Tuning a minibinder against a VOC family protein

The target is a VOC family protein from Gammaproteobacteria, possibly a single domain of it: MVGSLGDCMASFAYVTLQVGDIPRVRDWYVEVVGLHLERETAGQIAVLRGEGGCRLCLESGPPVSEPSRVDLLFEVASVDETHARLVRRGATFWRGPTDELYGHRNAILFDPVGHKVEFFERLAET

The starting binder has 90 residues: GEKTITVLTFYWKANGNVKQVEETIPVGETPDFEKQVEKLDDPPVYVKTMVRDEKNKVAEASASVSKDASDAEVAAVAERLFREAVAALQ

Every structure here is a computer prediction, and the effect of each mutation is inferred from those predictions, not measured.

The first candidate makes two mutations in the starting design, F10→Y in the binder's first strand and Y46→Q in its third. Predicted affinity falls. F10 originally packs against the target's F110 and G114, and Y46 lies against its E66 and P67. The mutant cannot be placed reliably on the target, so its contacts are unknown. A hydroxyl added to a greasy contact or the loss of a flat ring could each be responsible. The starting design remains the template, the best design so far on which new mutations are made.

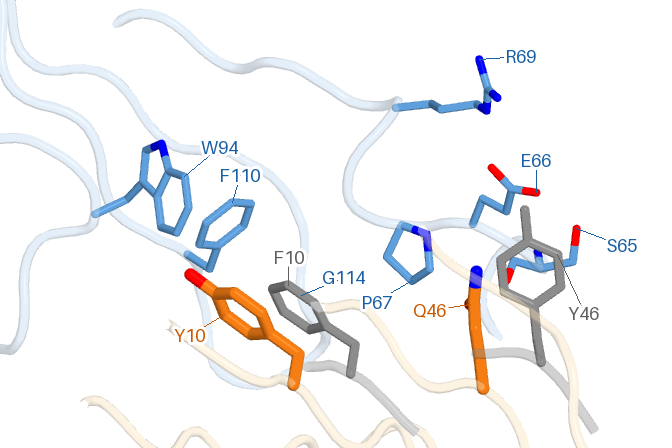
F10→Y and Y46→Q near the target's E66, P67, F110 and G114, with old side chains in gray, new ones in orange and target residues in blue. Dashes in these pictures mark polar contacts in a single prediction; the text follows the consensus of the predictions, so the two can differ.

Next comes S66→D, in a binder loop, and predicted affinity holds about level. Neither serine nor aspartate makes a consistent contact with the target, which may be why the added charge matters little. Elsewhere, the binder's W12 gains a hydrogen bond to the backbone of target V113 and leaves target E66, while the binder's N56 comes off target R95. The mutation is not kept.

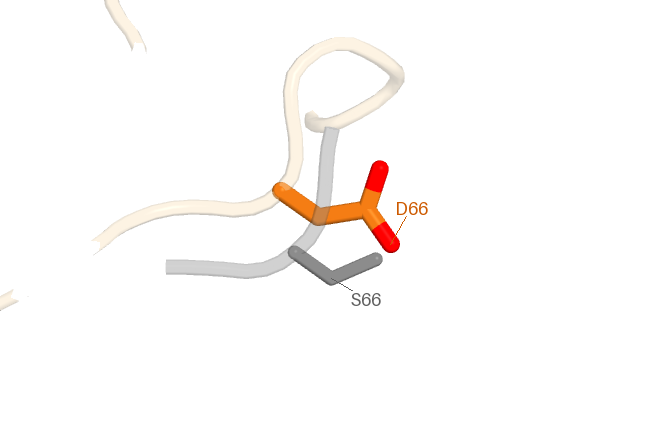
S66→D, with no target residue near enough to be drawn.

W12→T, in the first strand, is expected to hurt. The tryptophan lies across the target's S65, E66 and P67 loop, and with threonine there is no trustworthy model of the complex. A broad indole ring can cover a proline and the backbone around it, whereas a short, branched side chain probably leaves much of that surface bare.

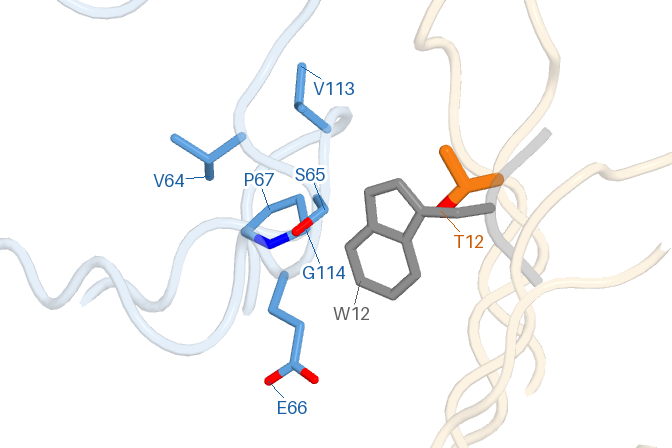
W12→T beside the target's S65, E66, P67 and V113.

Pairing F10→Y with R52→L, in the third strand, lowers predicted affinity. The binder's R52 packs on target W94 and donates a hydrogen bond to its backbone, something a leucine side chain cannot do. F10's contact with target F110 and G114 is also at stake, and again the binding mode is uncertain. Both candidates carrying Y10 have lost ground, but neither tests it alone.

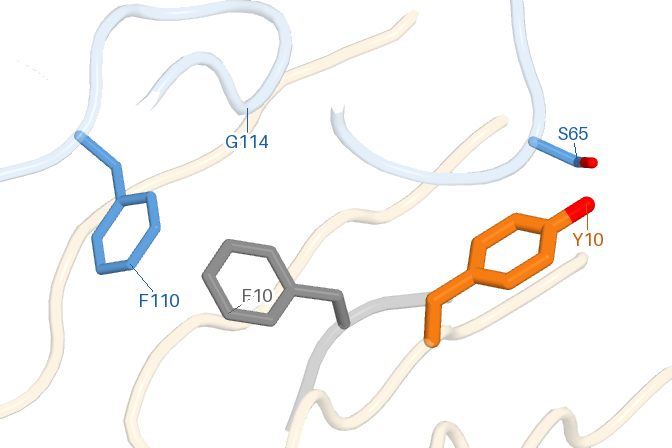
F10→Y with the target's S65, F110 and G114.

With M50→T, also in the third strand, predicted affinity is roughly unchanged. The flexible methionine rests on two target aromatics, W94 and F110. Threonine would seem too short to do the same, yet the contacts cannot explain the tie, because the mutant's position on the target is unreliable. That makes this weak evidence that methionine is dispensable, and the template keeps it.

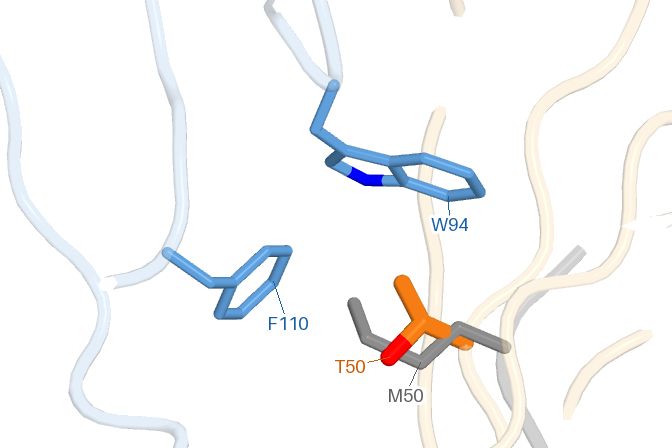
M50→T next to the target's W94 and F110.

The next candidate combines E22→Q in the second strand with V51→A in the third. Predicted affinity rises sharply. Where E22 only grazed target T92, Q22 hydrogen-bonds to the backbone of target F93 and packs on W94. The binder's T6 now packs on W94 too, while position 51 only brushes that residue as either valine or alanine.

Glutamine has the reach of glutamate, but it is neutral and can donate a hydrogen bond, which suits exposed backbone beside an aromatic ring. The contacts therefore point to Q22, although the two mutations are never separated. Both go into the new template.

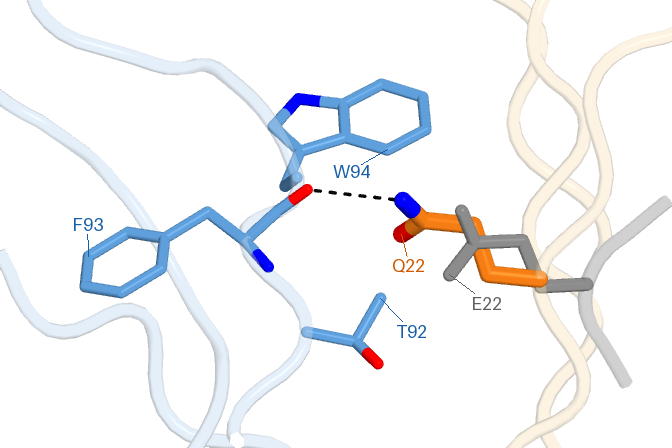
E22→Q by the target's T92, F93 and W94.

On that template, V18→A in the second strand is expected to help. Valine packed on target V113. Alanine keeps this contact and adds a backbone-to-backbone hydrogen bond with target P112, and the neighboring binder residue N17 now packs on and hydrogen-bonds to target D21. The smaller side chain plausibly lets the strand settle close enough for these polar groups to meet. A18 joins Q22 and A51 in the template.

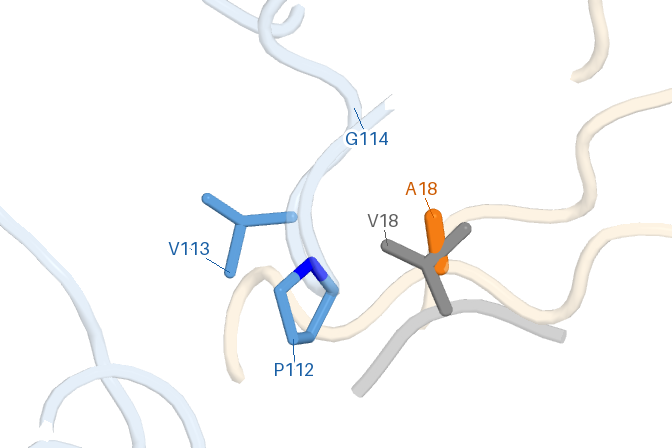
V18→A against the target's P112, V113 and G114.

N17→T and A18→I, side by side in the second strand, send predicted affinity steeply down. T17 gives up asparagine's hold on target D21 and merely skims R24. I18 still packs on target V113, but the backbone bond to P112 is gone, as is a hydrogen bond that the template's W12 makes to the V113 backbone. Threonine may be too short to reach and isoleucine bulky enough to prop the strand away, though their shares cannot be separated.

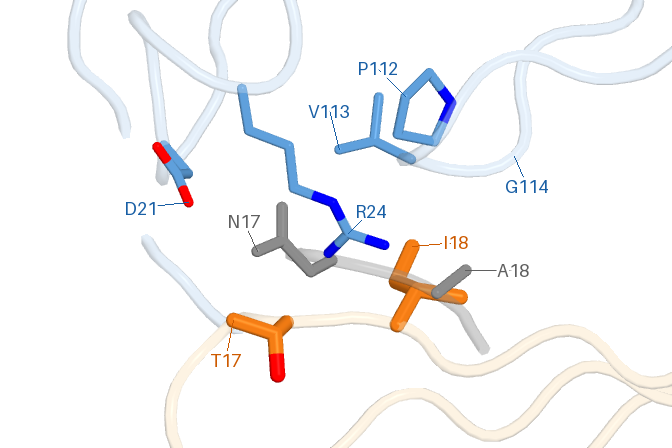
N17→T and A18→I among the target's D21, R24, P112 and V113.

Another candidate carries L8→E in the first strand and E60→Q in the fourth, and predicted affinity drops a long way. Position 60 has no stable contact with the target in either form. E8 packs on target W94 and F110 just as leucine did, while the binder's Q22 loses its packing on W94. The likely cost is a carboxylate shielded from water by aromatic rings, although L8→E is not tested alone. A side chain can touch the same neighbors and still have unsuitable chemistry.

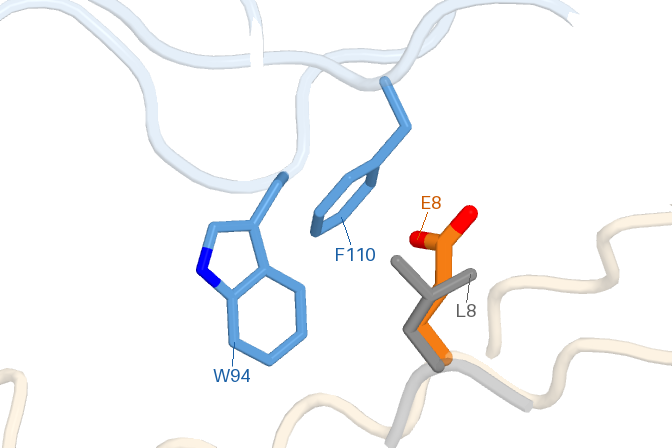
L8→E with the target's W94 and F110.

V7→I, in the first strand, makes no real difference to predicted affinity. Neither residue engages the target consistently, and both are branched hydrophobics that suit a strand, so the extra carbon probably has little to act on. The template keeps valine.

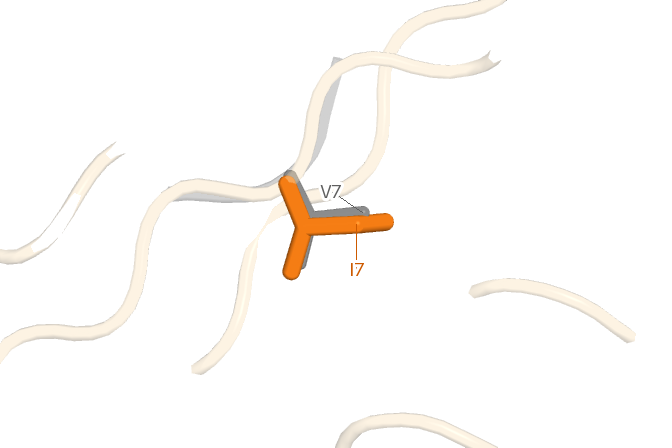
V7→I, which has no target residue close enough to show.

For N17→R in the second strand, predicted affinity declines. Arginine still packs on target D21 and trades asparagine's hydrogen bond for a salt bridge, which looks attractive by itself. However, the binder's A18 loses its backbone bond to target P112. Fitting in the longer side chain may shift the strand, and a charge pair at a protein surface often repays little because water competes for both partners.

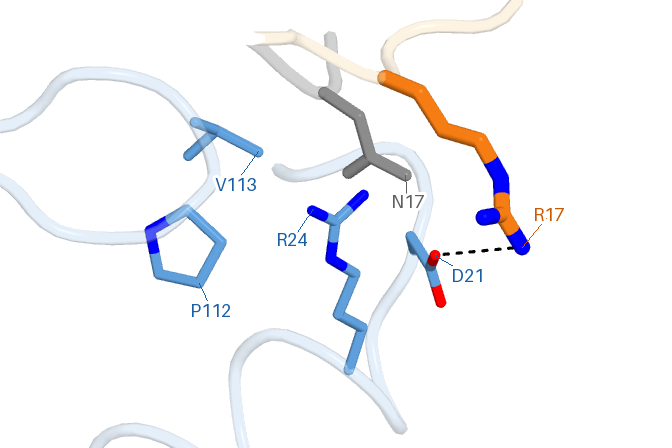
N17→R near the target's D21, R24, P112 and V113.

A51→W, in the third strand, is expected to hurt binding. Like alanine, the tryptophan hardly meets target W94, so its bulk buys no new packing there. Farther off, the binder's N17 stops packing on target D21. These contacts explain little, and an indirect effect on the binder's own shape is only a guess.

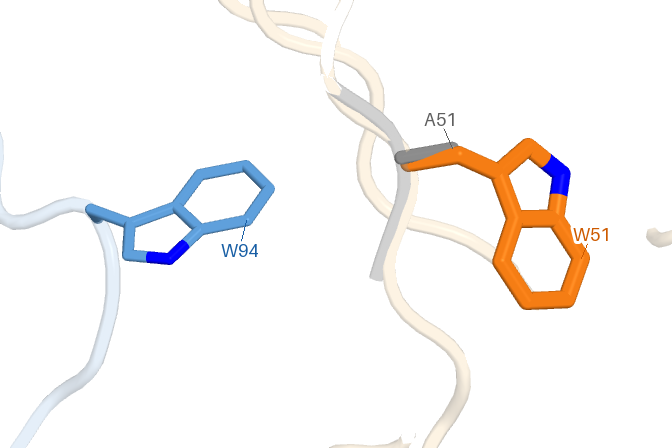
A51→W and the target's W94.

Then A18→I in the second strand is paired with S64→T in the fourth. The fall in predicted affinity is large. I18 packs on both P112 and V113 of the target, yet the backbone bond to P112 disappears, along with the bond from binder W12 to the V113 backbone. T64 loses only serine's glancing contact with target S65. Isoleucine is never tried alone, but both candidates containing it lose the same hydrogen bonds. With the gain from valine to alanine, this suggests that position 18 needs to stay small.

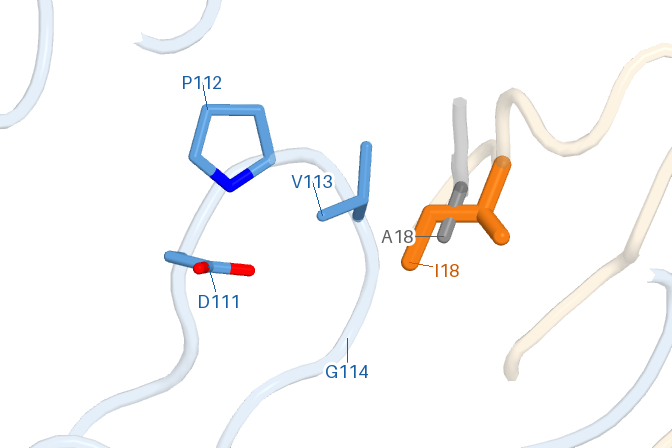
A18→I beside the target's D111, P112, V113 and G114.

Two tyrosines come next, V7→Y in the first strand and G16→Y in the second, and together they are expected to hurt badly. Y7 only brushes target W94, where valine had no regular contact. G16 lightly touched the target's V64, P112 and V113, whereas Y16 packs on its Q18, V64, P67 and V113.

The surroundings rearrange as well. The binder's W12 gains packing on target V113, and its N17 swaps its old contacts with target D21 for packing on G20 and a bond to the D21 backbone. Binder A18 loses its bond to target P112. The new packing seems to come at the expense of the template's close polar fit.

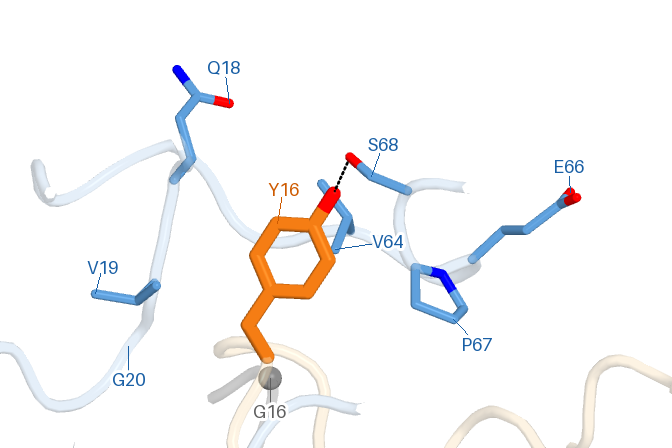
G16→Y among the target's Q18, G20, V64 and P67.

G16→Y by itself lowers predicted affinity, though less than the pair did. This time the ring lands on target G20 and P62, and the binder's N17 again loses its packing on target D21. The different placements suggest that tyrosine has no natural pocket here. Glycine may suit the position because it takes up almost no room and allows backbone angles that other residues resist.

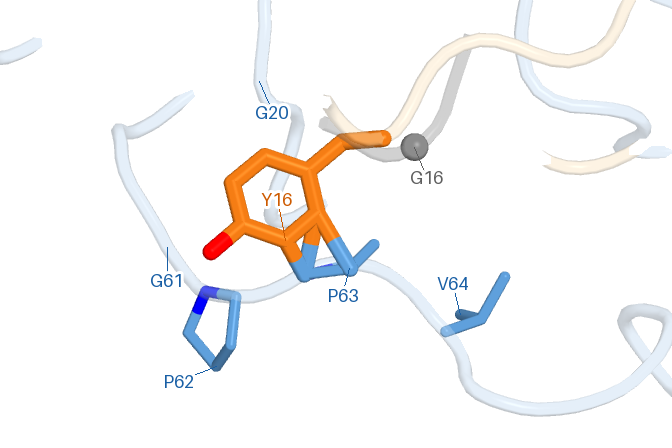
G16→Y by the target's G20, P62, P63 and V64.

Q20→N shortens a second-strand side chain by one carbon, and predicted affinity plunges. The template's glutamine hydrogen-bonds to the backbone of the target's F110 and D111, while asparagine scarcely reaches D111. The backbone of binder A18 also trades its bond to target P112 for one to R24. Since the amide group is the same, the loss most likely comes down to length.

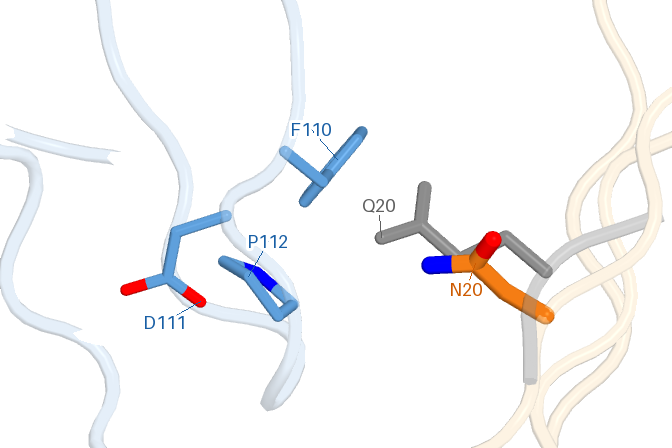
Q20→N facing the target's F110, D111 and P112.

Combining Q20→D in the second strand with R52→Y in the third brings a heavy loss of predicted affinity. In the template, Q20 bonds to the target backbone at F110 and D111, and R52 bonds to the W94 backbone while packing on W94 and R95. No dependable complex emerges for the mutant. Aspartate is short and normally cannot donate a hydrogen bond, and rigid tyrosine is unlikely to follow arginine's path, so either could contribute.

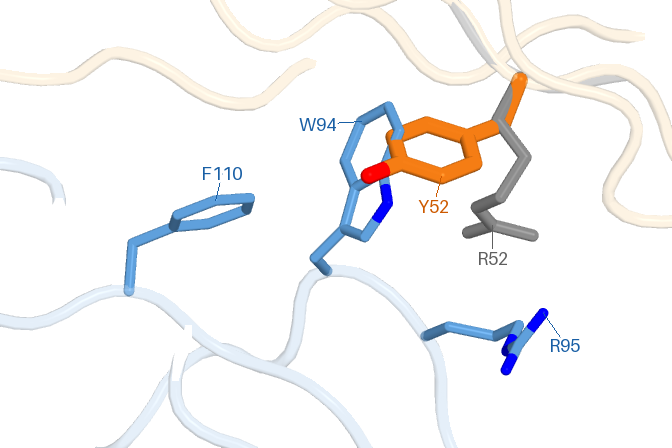
R52→Y near the target's W94, R95 and F110, with the variant overlaid on the template's pose.

The best design overall carries V18→A, E22→Q and V51→A. Its predicted affinity is far above that of the starting design, and its interface is modelled with confidence.

Its sequence is: GEKTITVLTFYWKANGNAKQVQETIPVGETPDFEKQVEKLDDPPVYVKTMARDEKNKVAEASASVSKDASDAEVAAVAERLFREAVAALQ

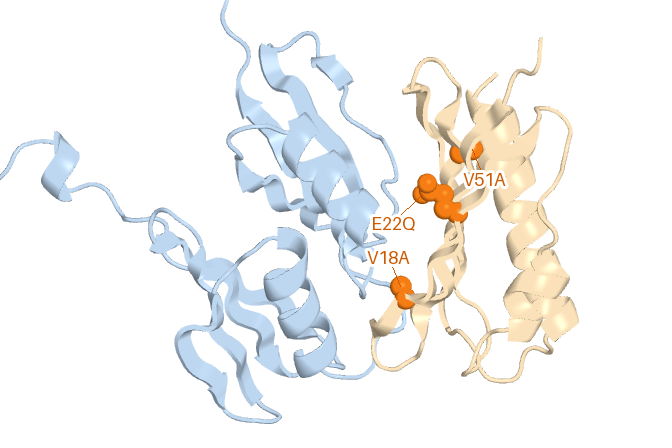
The final complex, with the target in pale blue, the binder in pale orange and the side chains that differ from the start as orange spheres.

The predictions favor a binder that covers the target's W94 and F110 with uncharged, largely hydrophobic side chains. Binder L8 and M50 touch both, F10 rests on F110, and T6 and V58 rest on W94, although the need for methionine is unsettled. The target loop around P67 appears to want broad aromatic rings, supplied by W12 and Y46, with the clearer evidence for W12.

The predictions also favor hydrogen bonds to the target's exposed backbone, made by side chains of suitable length. Binder Q20 reaches F110 and D111, Q22 reaches F93, and R52 reaches W94, though Q22 and R52 are only ever changed alongside other residues. Near the target's D21, P112 and V113, the preferred binder residues are compact: glycine at 16, asparagine at 17 and alanine at 18. What the models suggest avoiding is bulk in that stretch or at 51, a negative charge at 8, a shorter side chain at 12 or 20, and new packing or salt bridges that cost a backbone hydrogen bond.